Side-chain edits in a nanobody directed at YmcA

A binding site built from helices, with hydrophobic side chains lying among acids, amides and lysines, poses a problem of balance: a binder must cover the nonpolar surface without leaving buried polar groups unpaired. The target here, the cell fate regulator YmcA from Bacillaceae, presented such a site to a 124-residue nanobody. All structures and binding effects described below were computed, and none was measured.

Target sequence: MAYSKEEILNKVEEITNRLDQLEEVERYKALEARLNENQKVKDLIEEIKKLQKQAVNLQAYGKVNAVKEIDQKIDAIQAEIDAIPIVDEFKSTQVVVNDLLQTLMSNIDVKVNEKFRAIE

Starting nanobody sequence: ELQLVESGGGLVQAGGSLTVSCAASGRFFILYYLGWSRQAPGKERELVAGIKNTGRAYYADSVKGRFTISRDNAKNTLYLQMNSLKPEDTAMYYCAAGWFSSGYYRDLESYDYWGQGTQVTVSG

Structure prediction before any mutation:
Amino acid sequence: MAYSKEEILNKVEEITNRLDQLEEVERYKALEARLNENQKVKDLIEEIKKLQKQAVNLQAYGKVNAVKEIDQKIDAIQAEIDAIPIVDEFKSTQVVVNDLLQTLMSNIDVKVNEKFRAIE
Amino acid sequence: ELQLVESGGGLVQAGGSLTVSCAASGRFFILYYLGWSRQAPGKERELVAGIKNTGRAYYADSVKGRFTISRDNAKNTLYLQMNSLKPEDTAMYYCAAGWFSSGYYRDLESYDYWGQGTQVTVSG
């Protein structure tokens, strides 16, 4: 069972790509865990939840201007969250993992369709 | 990983009602704006409704007054209540999400995360 140089190089590339995918997923999990334990982020999220409940009540009573004020407070809290360095890192990792999954699913669909057509 | 799974699609008579749901994974659900888009055969995908984490909603003109978007942040679930359904509402309905600062909940192009879709068919 001798493999050509080209076959060996293709196999190495496949293995390397799978290892990189696992590394990015593990980095995402680690950042998510760190973010979940971040007390400042937890406190800011709880504040958003309280403000959201207030907005729902005010909207039910037709208090349009008060709802706008709550919305602005929530926007400011969200800006505080975005200013936390770990949040930026988490966002970029999340985008990378999502793009990876979309590309993987697309490539699988194309290969399956090509294989079925060749059989027919 | 934010994963989105739609359910609740099906066949319904014109004039009828249907609720579709989207279950989301992840602890940070409240930090996303969410939306529903639809795509009928041979047509472009369109944003039907969007909702901020505060509950403030946007509706396309074609569905305003008939559809209601809502979210339950405790259950990580997005809903679309569809009333007075018409045959032209027949489409694949997709759940979508975007990080609160990455775009705008009223713009289809701003949604980065998508589900697999659930079919809604209106006969009649």

Residues were numbered sequentially along each chain, without an antibody numbering scheme. Each step made one edit to the running best, which was initially the starting nanobody.

Step 1 changed binder Leu31 to Tyr in CDR1, where the leucine rested against target Ile45. The model suggested that the edit left affinity lower than before, and it was not kept. The variant could not be placed on the target with confidence, although one plausible reading was that the larger, more polar ring fitted poorly beside the isoleucine.

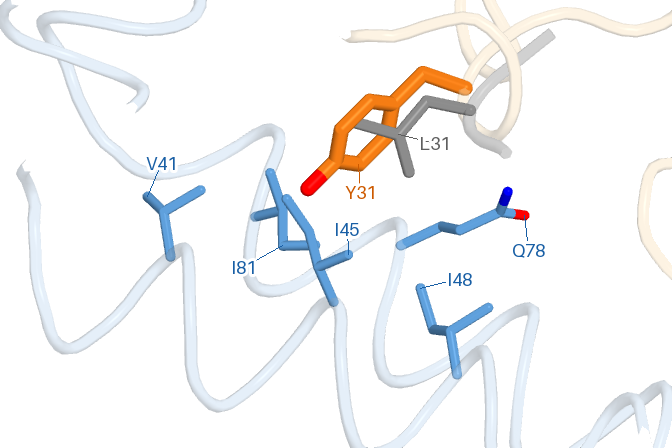
Binder Leu31 to Tyr, with the old side chain in gray, the new one in orange, and target residues including Ile45, Ile48 and Ile81 in blue. Only one of the repeated predictions is pictured each time, with dashes for its possible hydrogen bonds; only those that persist from model to model count as bonds in the text.

Step 2 changed binder Tyr32 to Gln, at a CDR1 position that hydrogen-bonded to target Gln94. The variant showed a predicted loss of affinity and was set aside. No reliable binding geometry emerged. Glutamine can also form hydrogen bonds, so the reach or rigidity of the tyrosine may have been what mattered.

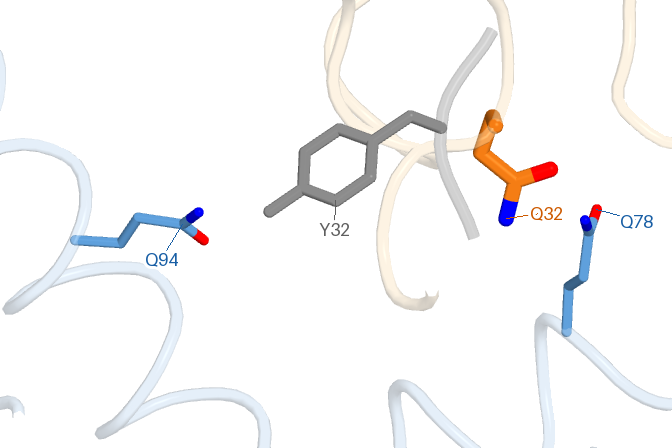
Binder Tyr32 to Gln, laid onto the earlier design's pose, with target Gln78 and Gln94.

Step 3 changed binder Leu31 to Glu, again replacing the contact with target Ile45. The computed effect on binding was unfavorable, and leucine stayed. The complex was too uncertain to assign new contacts, but a carboxylate would probably pay a desolvation cost against a hydrocarbon side chain.

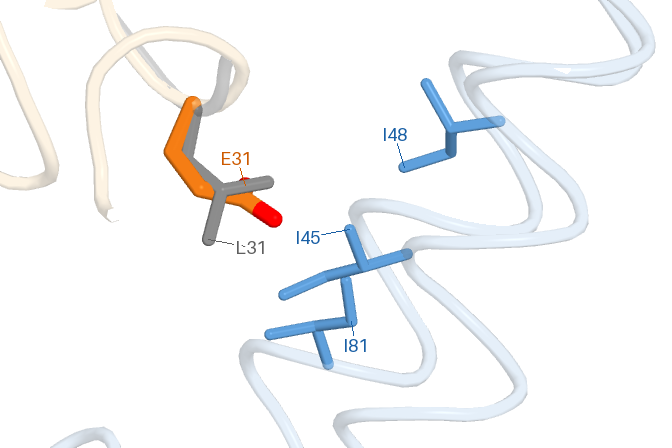
Binder Leu31 to Glu, laid onto the earlier design's pose, with target Ile45, Ile48 and Ile81.

Step 4 changed binder Thr54 to Ser in CDR2. The threonine hydrogen-bonded to target Asp71 and lay against target Ile74. Checked in silico, the edit looked like an upgrade, and the variant became the running best. Serine kept the hydrogen bond and packed against Asp71 itself, suggesting that removal of the methyl group let the hydroxyl settle more comfortably beside the acid.

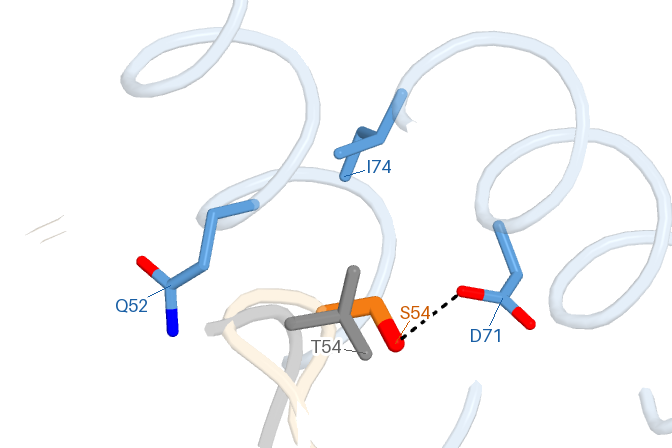
Binder Thr54 to Ser, with target Gln52, Asp71 and Ile74.

Step 5 changed binder Tyr113 to Arg in CDR3, where the ring leaned on target Gln94 and Asn98. The model put affinity higher than before, and the edit was carried forward with Ser54. The arginine only grazed target Gln94, while binder Phe100 gained packing against target Ile81. The local contacts did not explain the gain, which may have come from an adjustment of the loop.

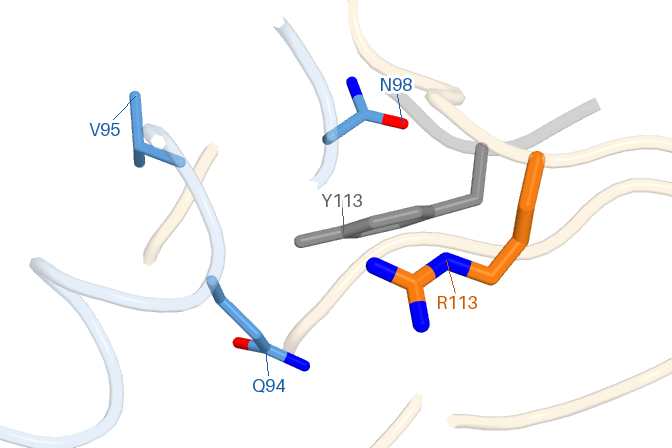
Binder Tyr113 to Arg, with target Gln94, Val95 and Asn98.

Step 6 changed binder Arg56 to His in CDR2. The arginine lay against target Asp71 and formed a salt bridge with it. Predicted affinity fell, so arginine was retained. Histidine made only marginal contact with the aspartate. Being shorter and mostly neutral, it probably could not replace the ion pair, and a new hydrogen bond from binder Asn53 to target Gln78 apparently did not compensate.

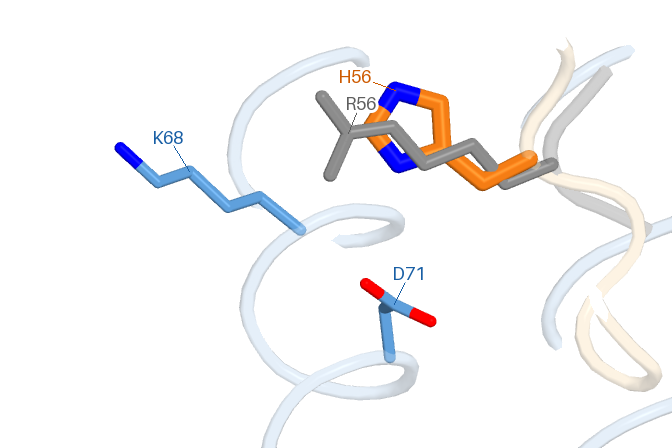
Binder Arg56 to His, with target Lys68 and Asp71.

Step 7 changed binder Asn53 to Arg, at a CDR2 position in light contact with target Ile48, Gln52, Ile74 and Gln78. The computed effect on binding was strongly unfavorable, and the edit was dropped. The variant had no dependable placement. A long, charged side chain may have been too much for the space among those residues.

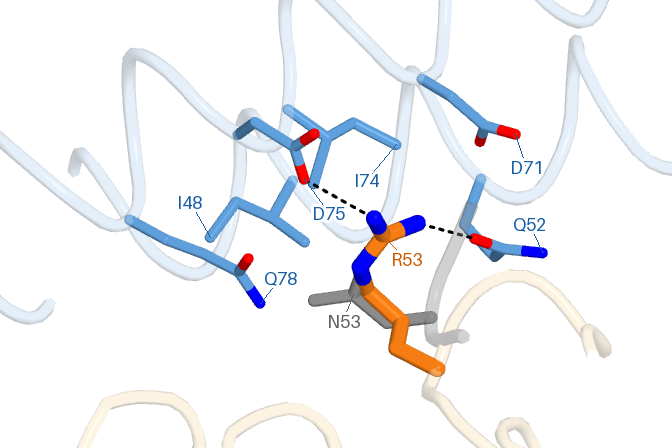
Binder Asn53 to Arg, with target residues including Ile48, Gln52, Ile74 and Gln78.

Step 8 changed binder Lys52 to Tyr in CDR2, where the lysine formed salt bridges with target Asp71 and Asp75. In silico, this looked like a large downgrade, and lysine stayed. Tyrosine packed against target Asp71 and hydrogen-bonded to Asp75 and Gln78, and binder Ile30, Leu31 and Asn53 also gained contacts. These additions seemed to be worth much less than a positive charge between the acids.

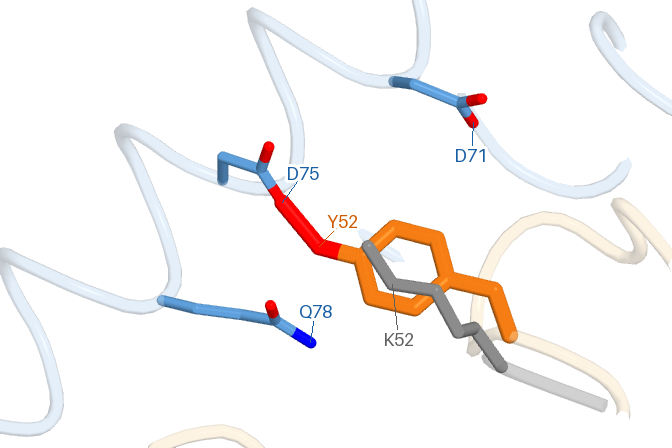
Binder Lys52 to Tyr, with target Asp71, Asp75 and Gln78.

Step 9 changed binder Lys52 to His, at the site of the same salt bridges. The model suggested much lower affinity, and the running best stood. New contacts could not be assigned with confidence. Like tyrosine, histidine lacks a dependable positive charge, which supported the inference that this position needed one.

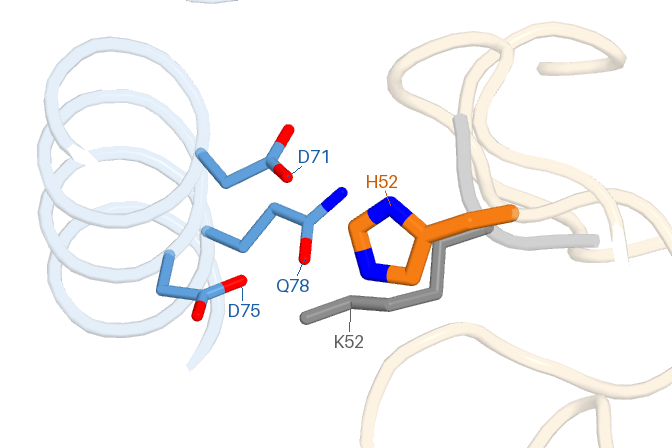
Binder Lys52 to His, with target Asp71, Asp75 and Gln78.

Step 10 changed binder Ile30 to Tyr in CDR1, where the isoleucine sat against target Ile48 and Lys49. The variant showed a large predicted loss of affinity and was discarded. Tyrosine still met target Lys49 but exchanged Ile48 for Gln52, which also gained hydrogen bonds to binder Asn73 and the backbone of binder Asn53. The aliphatic fit against target Ile48 probably outweighed these polar contacts.

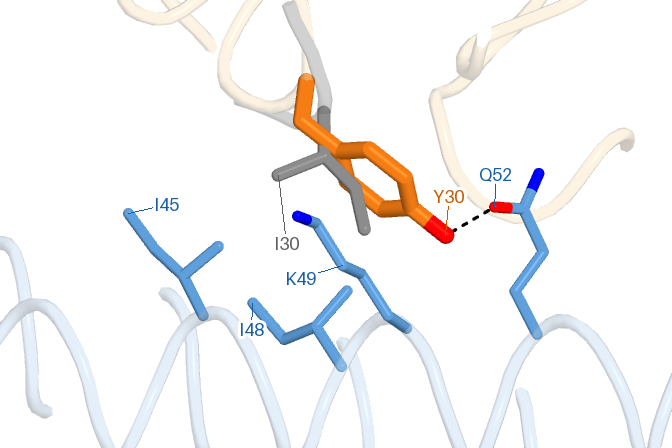
Binder Ile30 to Tyr, with target Ile45, Ile48, Lys49 and Gln52.

Step 11 changed binder Trp99 to Arg in CDR3. The indole covered target Phe90, Lys91 and Gln94. The modelled effect on binding was unfavorable, so tryptophan was kept. Arginine found no stable partner, and binder Phe100 left target Gln78, Ile81 and Asp82 for Val87. Although binder Leu31 and Asn53 gained hydrogen bonds to target Gln78, the loss of a broad aromatic surface likely dominated.

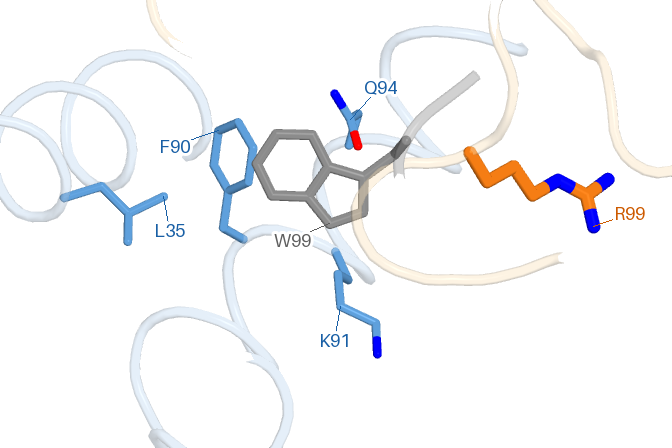
Binder Trp99 to Arg, with target Leu35, Phe90, Lys91 and Gln94.

Step 12 changed binder Ser54 to His, replacing the residue that touched and hydrogen-bonded to target Asp71. Checked computationally, the edit looked like a major downgrade, and serine remained. Histidine packed against target Asp71 and Ile74 and hydrogen-bonded to Asp75, but binder Lys52 lost its salt bridge to Asp71. Together with the threonine comparison, this suggested that bulk here disturbed the fit around the aspartate.

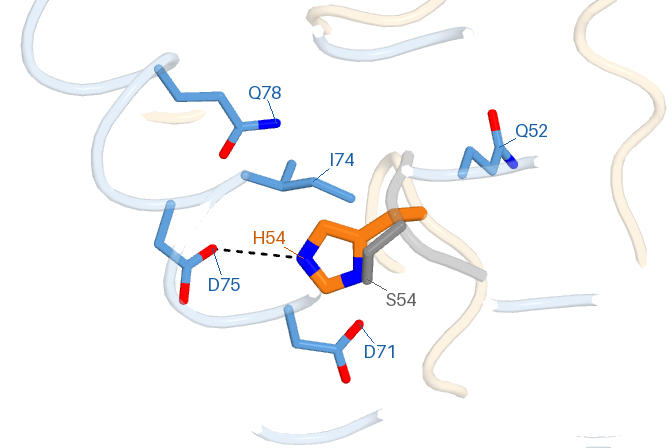
Binder Ser54 to His, with target residues including Asp71, Ile74 and Asp75.

Step 13 changed binder Ile30 to Phe, at the contact with target Ile48 and Lys49. The model left affinity far below that of the running best, and the edit was not adopted. No trustworthy pose was obtained. Since phenylalanine and tyrosine both fared badly, the aromatic ring was a likelier cause than the tyrosine hydroxyl.

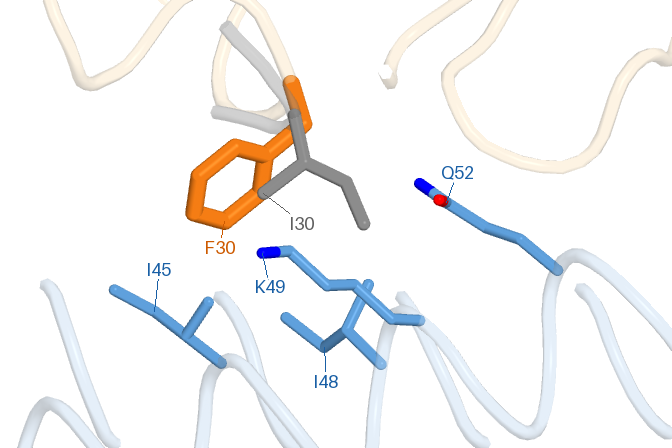
Binder Ile30 to Phe, with target Ile45, Ile48, Lys49 and Gln52.

Step 14 changed binder Leu31 to His, where the leucine met target Ile45. Predicted affinity dropped sharply, and leucine was again retained. The nanobody shifted, with histidine hydrogen-bonding to target Gln78 and Asp82 and packing against Gln78 and Ile81. Binder Phe28, Trp99 and Phe100 lost packing against target Asn36, Phe90 and Ile81, respectively. As with tyrosine and glutamate, a more polar residue seemed unable to replace leucine as a hydrophobic anchor.

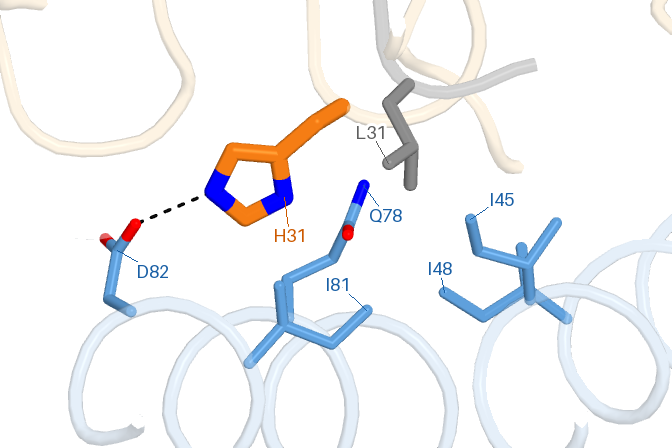
Binder Leu31 to His, with target residues including Ile45, Gln78, Ile81 and Asp82.

Step 15 changed binder Phe28 to Thr in CDR1, where the ring nestled against target Leu35, Asn36 and Ile45. The computed effect on binding was highly unfavorable, and the edit was rejected. Threonine scarcely reached target Leu35 and Asn36, and binder Arg27 lost its packing against target Glu32. The small side chain probably left this largely nonpolar patch uncovered.

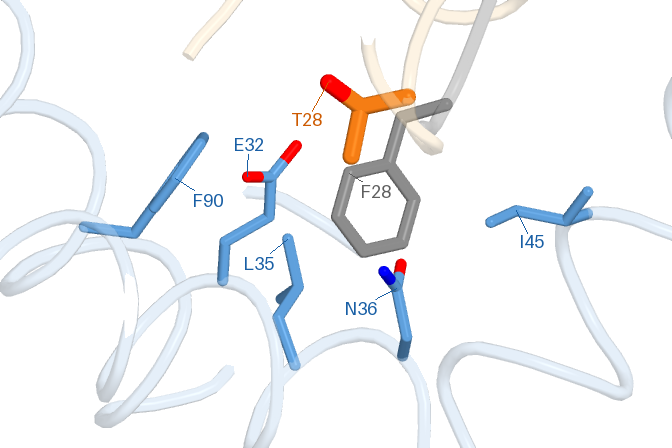
Binder Phe28 to Thr, with target Glu32, Leu35, Asn36, Ile45 and Phe90.

Step 16 changed binder Asn53 to Val, where the asparagine brushed target Ile48, Gln52, Ile74 and Gln78. In silico, the edit looked about neutral, and the running best kept asparagine. Valine made the same faint contacts. Set beside the arginine result, this implied that modest size mattered more here than the amide group.

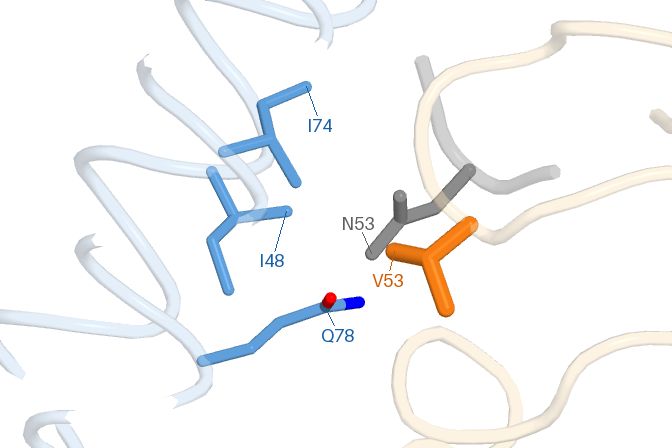
Binder Asn53 to Val, with target Ile48, Ile74 and Gln78.

Step 17 changed binder Phe100 to Lys in CDR3, where the ring lay across target Gln78, Ile81 and Asp82. The model suggested higher affinity than before, and the variant became the running best. The lysine only skimmed target Lys91. Elsewhere, binder Leu31 gained packing against target Ile81, binder Asn53 hydrogen-bonded to target Gln78, and binder Trp99 replaced Ser101 as a hydrogen-bond partner of target Asp82. The benefit was probably indirect, with removal of the ring letting other residues reach that surface.

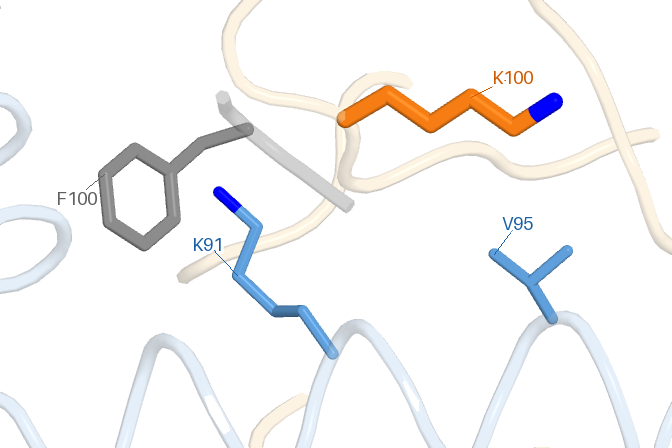
Binder Phe100 to Lys, with the old binder laid onto the new pose beside target Lys91 and Val95.

The best design overall combined Thr54 to Ser, Tyr113 to Arg and Phe100 to Lys. It was predicted to bind far better than the starting nanobody, and its interface was modelled with moderate confidence.

Final nanobody sequence: ELQLVESGGGLVQAGGSLTVSCAASGRFFILYYLGWSRQAPGKERELVAGIKNSGRAYYADSVKGRFTISRDNAKNTLYLQMNSLKPEDTAMYYCAAGWKSSGYYRDLESYDRWGQGTQVTVSG

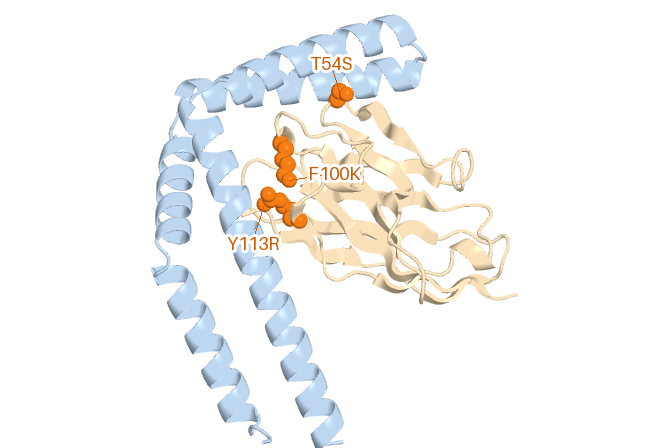
The whole final complex, with the target in pale blue, the binder in pale orange, and side chains that differ from the start as orange spheres.

Taken together, the predictions favored hydrophobic anchors in CDR1 and CDR3: a large ring at binder position 28 against target Leu35 and Ile45, aliphatic residues at binder positions 30 and 31 against target Ile48, Ile45 and Ile81, and binder Trp99 over target Phe90 and Lys91. They also favored keeping binder Tyr32 as the partner of target Gln94. Opposite target Asp71 and Asp75, they preferred the positive charges of binder Lys52 and Arg56, with a small hydroxyl side chain at position 54 and a compact residue at 53. Binder positions 100 and 113 did better with flexible cationic residues that hardly engaged the target than with aromatic ones. The changes to avoid, by these predictions, were rings at binder position 30, polar residues at 31, bulk at 53 or 54, loss of the rings at 28, 32 or 99, and loss of charge at 52 or 56, even when the replacement brought new contacts.